# Editing a minibinder against a Coemansia SCP domain-containing protein

The target is an SCP domain-containing protein from Coemansia.

Target sequence: MYIYYTLLFFTASVVTAVVSSDTQYDLLYSLYTMRQLQGSDVKALWSSDAANASAQALAMIINAVHFEQSALPVAIDVGSSQALVSFGSDITSALQLWSSDSASTKAIIQPKYTTTGLGNSGQYWVLVLSTN

Starting binder: NSEEEKEEFFIIVSSDGKIQPIRVTLTPEQAAKLDPEMIEQMKEVFKNLGAKNFEIVPPEELEAAIAELQ

Predicted structure:
């Protein structure tokens, strides 16, 4: 039975309409590069519809309340997942902020994460890192 | 401090053994958008990410809120 896959796919399709597949690919390649520098034990991350939906929903909320830009980037660690929040006009700007932030970089390279998702609203970007 | 100054709040996200306060600074217009429906949406997002507790508190309540979660 694949009903829950259908619901996750529907949710991801609705939420990820803002972030293009090309942007997702550029993200995955950049994350792979960062993780590979840590050694062979750190696997590539896979895009997840659930992670994309969560990242997009959070990005929309953060944009609606206008998180203070000077407080970004921030890494929100909830154990099995992390949500990294950044600010930028494009994904490249957002990645530069995460790459220069020790908490964000530390989260990105953690071996336990296997999946990721990306959301964007206005100039806010959210990266979700998750275990299965 | 005037009513026109930005208001500070802390969003407290917690999970098993981890409590993370997040500082948020909002204008009164922005704070008005943080209504019960928006708070419930934010709570649901963090719940789906694995959080056990979600609170929004003013700065003077931060230490007490953290202590209650420990």
């Amino acid at each position: 039975m694949y009903i829950y896959y259908t619901l996750l796919f529907f949710t991801a399709s609705v939420v990820t309409a803002v972030v293009s597949s090309d942007t997702q690919y550029d993200l995955l390649y950049s994350l792979y590069t960062m993780r590979q520098l840590q050694g062979s034990d750190v696997k590539a991350l896979w895009s997840s519809d659930a992670a994309n939906a969560s990242a997009q929903a959070l990005a929309m909320i953060i944009n609606a309340v206008h998180f203070e830009q000077s407080a970004l980037p921030v890494a929100i660690d909830v154990g099995s997942s992390q949500a990294l929040v950044s600010f930028g006009s494009d994904i490249t700007s957002a990645l530069q902020l995460w790459s220069s932030d020790s908490a964000s970089t530390k989260a990105i390279i953690q071996p336990k994460y296997t999946t990721t998702g990306l959301g964007n609203s206005g100039q806010y970007w959210v990266l979700v890192l998750s275990t299965n | 401090n005037s009513e026109e100054e930005k208001e500070e709040f802390f969003i407290i996200v917690s999970s098993d053994g981890k409590i993370q306060p997040i500082r948020v600074t909002l204008t009164p217009e922005q704070a008005a958008k943080l209504d019960p429906e928006m708070i419930e949406q934010m709570k649901e997002v963090f719940k789906n990410l694995g959080a056990k507790n979600f609170e929004i508190v003013p700065p003077e309540e931060l230490e007490a809120a953290i202590a209650e979660l420990q």

All structures here are computed, and each change in binding reflects how a structure prediction model scores the variant's interface, not a measurement.

## Q20W

Q20W gives a predicted loss against the starting design. Binder Gln20, in the second strand, hydrogen-bonds to the backbone of target Ala75 and Asp77 and rests against Ile76. The tryptophan variant has no reliable placement. A glutamine amide can both donate and accept hydrogen bonds, and a bulky indole probably cannot reproduce that pairing.

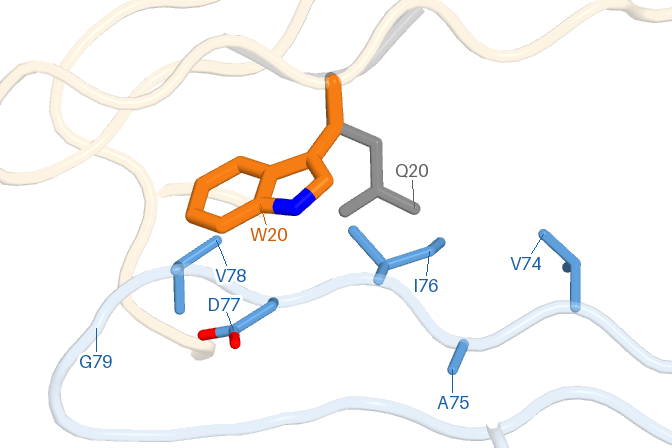
Q20W overlaid on the starting pose near target Ala75, Ile76 and Asp77, with the old side chain gray, the new one orange and target residues blue. In every panel, a dashed line is a polar contact in that particular model; the description keeps to bonds found in a majority of the models.

## Q30S/L49Y

Q30S/L49Y is predicted to be very harmful. Binder Gln30, in the first helix, lies against target His66. Binder Leu49, in the second helix, contacts target Ser54 and Val128 and forms a backbone hydrogen bond to Ser81. The model cannot dock the variant with confidence. Tyrosine may overfill the leucine's site, or serine may fall short of the histidine.

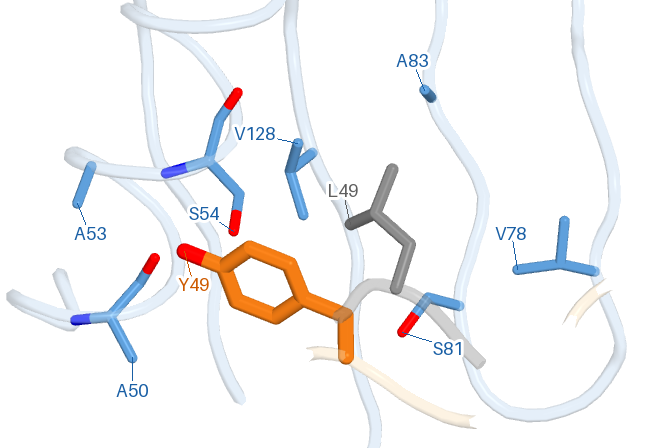
L49Y overlaid on the starting pose, among target Ser54, Ser81, Ala83 and Val128.

## Q30H/F46Y

Q30H/F46Y is inferior by the score, and its position on the target is uncertain. Binder Phe46, in the second helix, normally sits against target Leu58 and Ile76. A hydroxyl could be costly among these nonpolar side chains, but replacing binder Gln30 beside target His66 may contribute too.

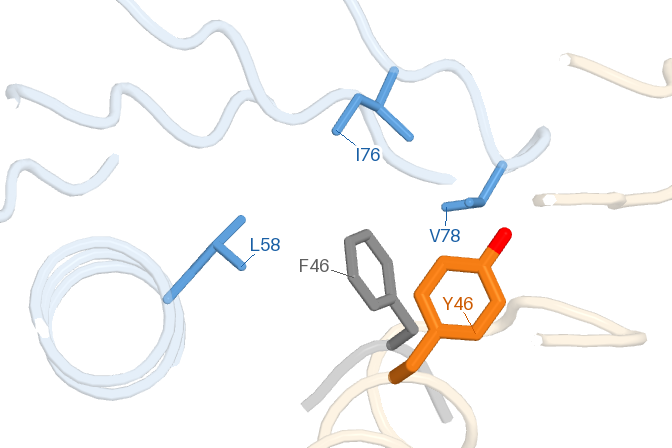
F46Y superimposed on the starting pose, with target Leu58, Ile76 and Val78.

## A51L

A51L brings a large predicted loss. Binder Ala51, in the loop after the second helix, only grazes target Val78, and with leucine there no dependable complex emerges. A light contact need not mean spare room: this loop may have space for little more than a methyl group.

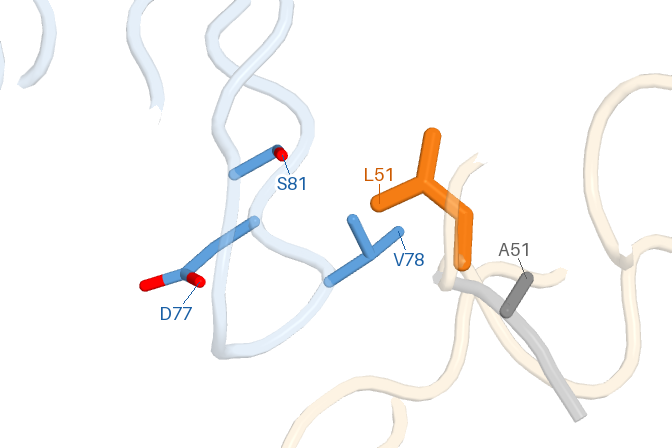
A51L placed on the starting pose near target Asp77, Val78 and Ser81.

## Q30D

Q30D produces a large predicted gain and becomes the working design. Where binder Gln30 simply leaned on target His66, Asp30 hydrogen-bonds to it and also contacts Val65. Elsewhere, binder Leu34 reaches target Val65, while binder Val45 loosens against target Leu58. A carboxylate is a good acceptor for a histidine NH, and the shorter side chain may let this end of the binder settle closer.

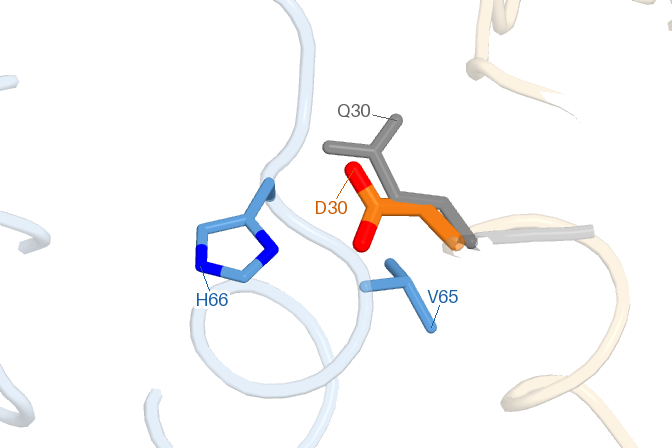
Q30D beside target Val65 and His66.

## N1S/M38L/K47I

N1S/M38L/K47I is predicted to be helpful, and all three edits join Asp30 in the working design. Binder positions 1 and 47 make no lasting target contact before or after. In the second helix, Met38 touched target Ile61 and Ala64, whereas Leu38 keeps only Ile61. Binder Val13 gains contact with target Ile76, and binder Ala51 with target Val78. The binder may be seated better overall, but no single edit can take the credit.

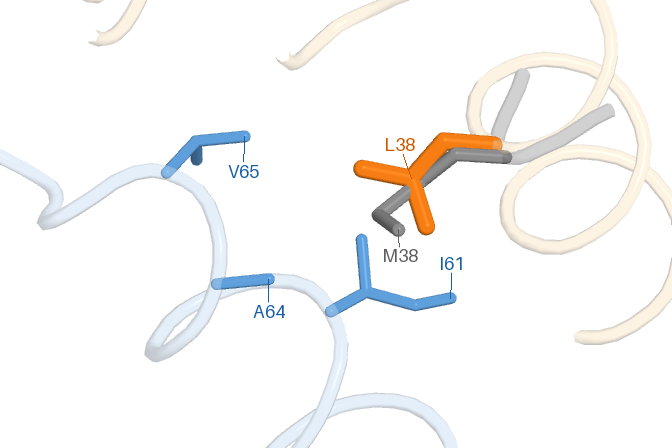
M38L with target Ile61, Ala64 and Val65.

## K6H/A51M

With K6H/A51M, the predicted loss is large. Binder Lys6, in a loop near the N-terminus, only brushes target Glu68, while binder Ala51 now rests on target Val78. The variant finds no convincing placement. Crowding by methionine would agree with the leucine result at 51, although losing a positive charge near the glutamate could also matter.

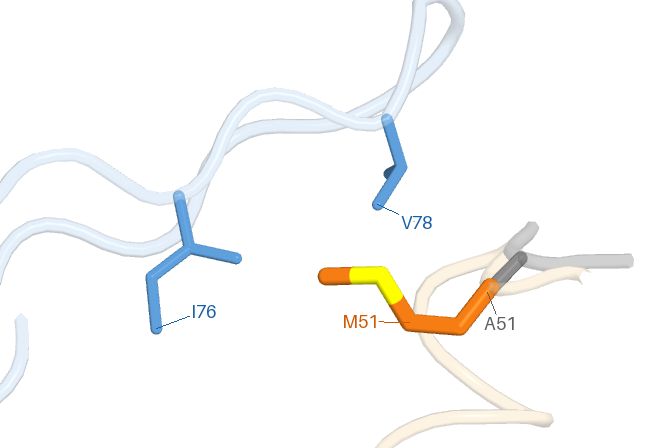
A51M near target Ile76 and Val78.

## I11P

I11P is far inferior by the score, leaving the binding arrangement unresolved. Binder Ile11, in the first strand, has only a marginal contact with target Phe67, so the interface explains little. Proline lacks a backbone NH and restricts backbone angles, and it probably disrupts the binder's own sheet.

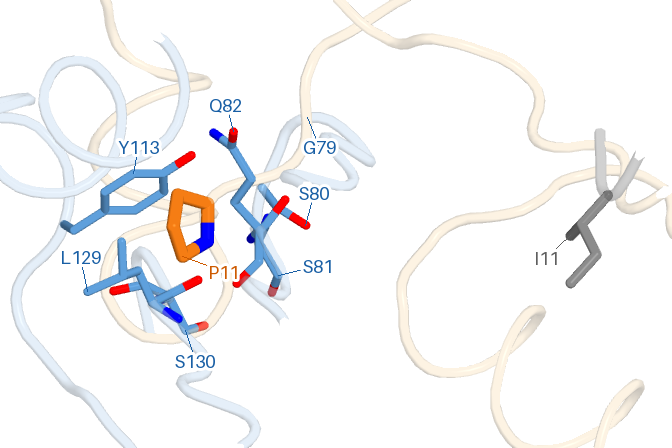
I11P overlaid on the working design's pose, with target Gly79, Ser80, Ser81, Gln82, Tyr113, Leu129 and Ser130.

## G50K

G50K is predicted to be strongly harmful. Binder Gly50 sits just past the second helix, skimming target Val78 and Ser80, and the lysine variant cannot be placed reliably. Glycines at helix ends often adopt angles that other residues find costly. Lysine may strain this turn or collide with the target.

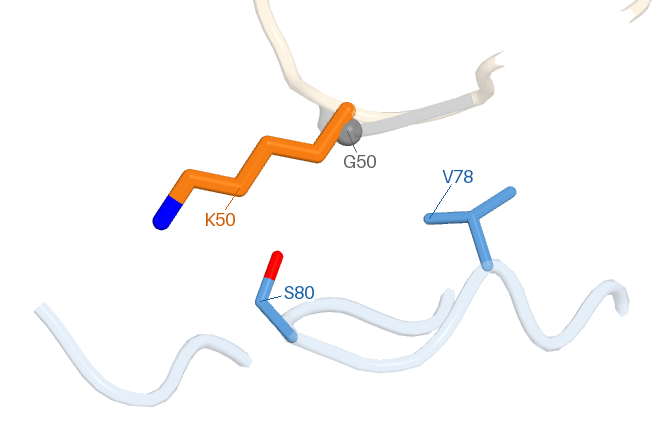
G50K superimposed on the working design's pose beside target Val78 and Ser80.

## D30S/L49N

A large predicted loss follows D30S/L49N. In the working design, binder Asp30 hydrogen-bonds to target His66, and binder Leu49 nestles among target Ser54, Ser81 and Val128. The variant's docking is uncertain. Serine removes the carboxylate and asparagine makes a nonpolar contact polar, so either could be responsible.

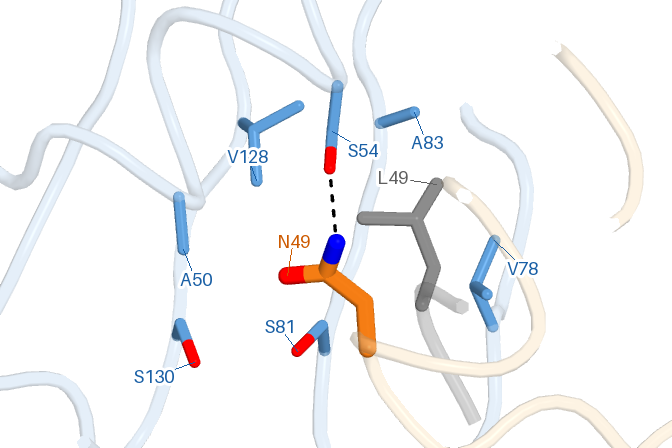
L49N among target Ser54, Val78, Ser81, Ala83 and Val128.

## T25I/D30Q

T25I/D30Q is inferior by the score. Binder Thr25, in the second strand, contacts target Glu68, which Ile25 scarcely reaches. Binder Gln30 still lies against target Val65 and His66, but its hydrogen bond goes to the histidine's backbone. The result fits the earlier preference for aspartate, though losing threonine's hydroxyl near an acidic residue may add to the cost.

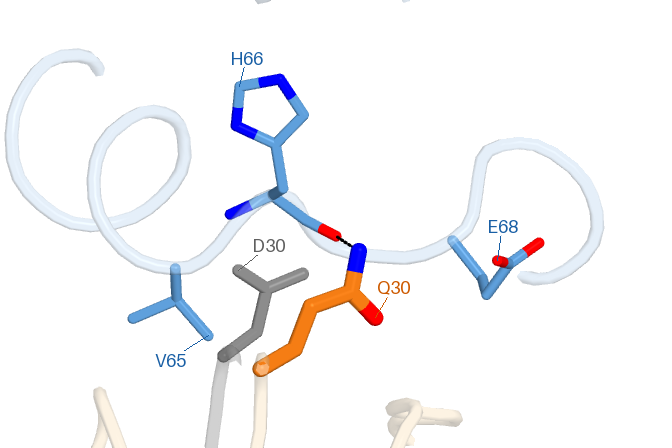
D30Q with target Val65, His66 and Glu68.

## L49V

L49V is predicted to do considerable harm. Binder Val49 keeps the backbone hydrogen bond to target Ser81 but loses leucine's packing against Ser54, Ser81 and Val128. New contacts from binder Val45 to target Ala57, Leu58 and Ile61 do not compensate. This edit stands alone, so it is the clearest evidence that the site favors leucine's reach. Valine's poorer fit to a helix may also count.

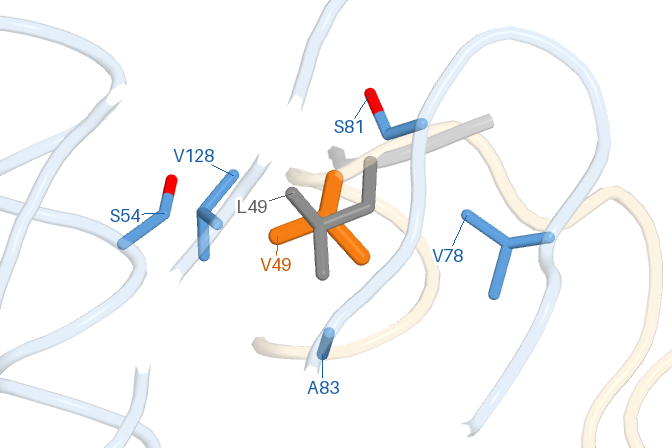
L49V near target Ser54, Ser81, Ala83 and Val128.

## Q20F/A51Y

Q20F/A51Y leads to a large predicted loss, and the binder docks differently. Binder Phe20 gives up glutamine's hydrogen bonds to target Ala75 and Asp77 and lands on Tyr4 and Val65. At binder position 51, alanine's contact with target Val78 gives way to tyrosine against Val65 and Phe67. These new contacts probably reflect displacement from a better arrangement, consistent with the earlier bulky edits at both positions.

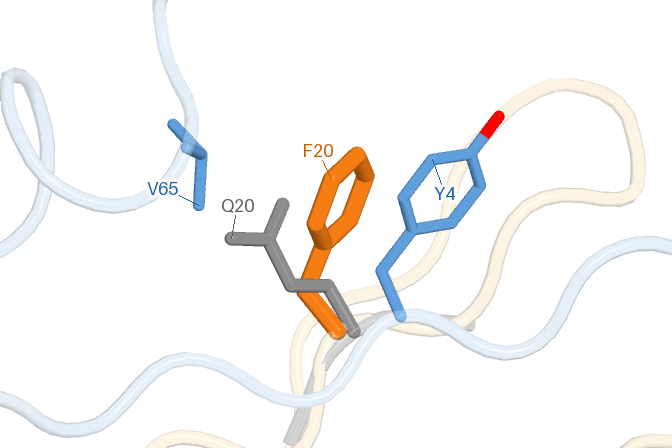
Q20F near target Tyr4 and Val65, with the old binder superimposed on the new pose.

## V45Y

By the score, V45Y is far inferior. Binder Val45, in the second helix, only lightly touches target Ser54, Ala57, Leu58 and Ile61. Tyr45 reaches Leu58, Ile76, Val78 and Ala83 and hydrogen-bonds to Ser81, but the binder shifts. Binder Ser15 loses its hydrogen bond to the target Val78 backbone, Asp30 leaves target Val65, and Leu49 leaves target Ser54. The ring seems to win its own contacts by prying others apart.

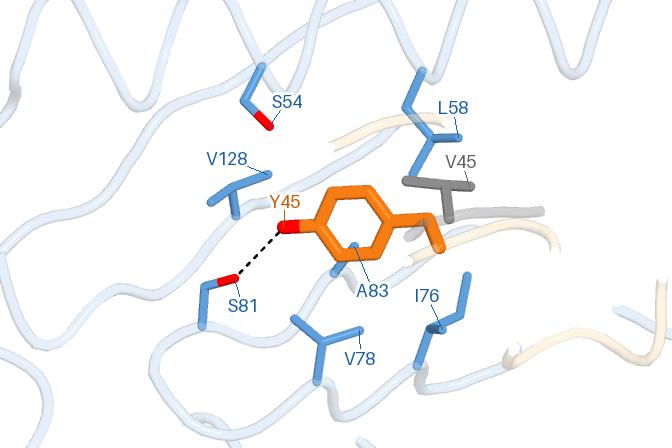
V45Y among target Leu58, Ile76, Val78, Ser81 and Ala83, with the old binder overlaid on the new pose.

## V13R/S15P/V24P

V13R/S15P/V24P is predicted to be severely harmful, and no trustworthy complex results. All three positions lie in binder strands: Val13 contacts target Ile76 and Val78, Ser15 hydrogen-bonds to the Val78 backbone, and Val24 meets Phe67. Arginine brings charge to a nonpolar patch, while the prolines may distort the sheet and remove serine's hydroxyl. Their separate effects are unknown.

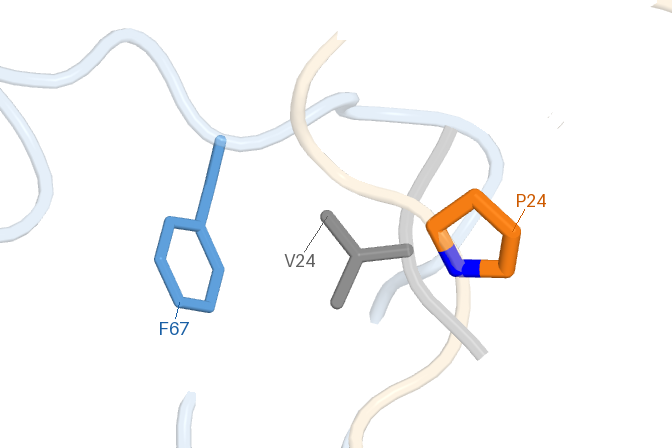
V24P beside target Phe67.

## I22V/V24M

I22V/V24M yields a predicted gain, and both edits enter the working design. In the binder's second strand, Val22 keeps isoleucine's contact with target Ile76, and Met24 keeps valine's contact with Phe67. Unchanged partners leave the gain unexplained. Flexible methionine may fit the aromatic ring better while valine frees space nearby, but neither edit is tested alone.

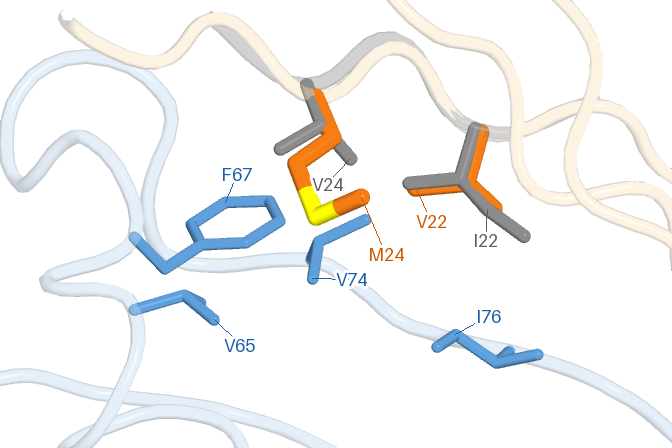
I22V/V24M with target Val65, Phe67, Val74 and Ile76.

## The resulting design and the target's preferences

The best design carries N1S/I22V/V24M/Q30D/M38L/K47I. It is far superior to the start by the score, and its interface is modelled with confidence.

Final binder: SSEEEKEEFFIIVSSDGKIQPVRMTLTPEDAAKLDPELIEQMKEVFINLGAKNFEIVPPEELEAAIAELQ

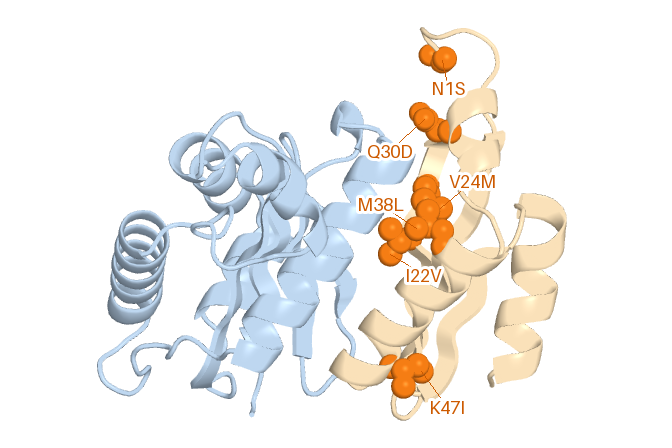
The whole final complex, with the target pale blue, the binder pale orange and side chains that differ from the start as orange spheres.

The predictions favor a nonpolar binder face spanning a target helix and strand. Binder Leu38 and Met42 cover target Ile61, Leu26 and Leu34 cover Val65, and Phe46 bridges Leu58 and Ile76. From the binder's sheet, Val13 and Val22 meet target Ile76, and Met24 meets Phe67. Several of these positions are never varied, so their roles rest on modelled contacts alone. At binder position 49, leucine is preferred against target Ser54, Ser81 and Val128.

Polar contacts complete the interface. The best supported is binder Asp30 with target His66. The predictions also favor keeping Gln20 for the target backbone at Ala75 and Asp77. In the final model, binder Ser15 hydrogen-bonds to the target Val78 backbone, and binder Lys6 forms a salt bridge with target Glu68.

Finally, the predictions favor small residues at binder Val45, Gly50 and Ala51, where light contact proves a poor guide to available room. They disfavor added bulk at those positions, aromatic rings at 20, a shorter side chain at 49 and proline in the binder's strands.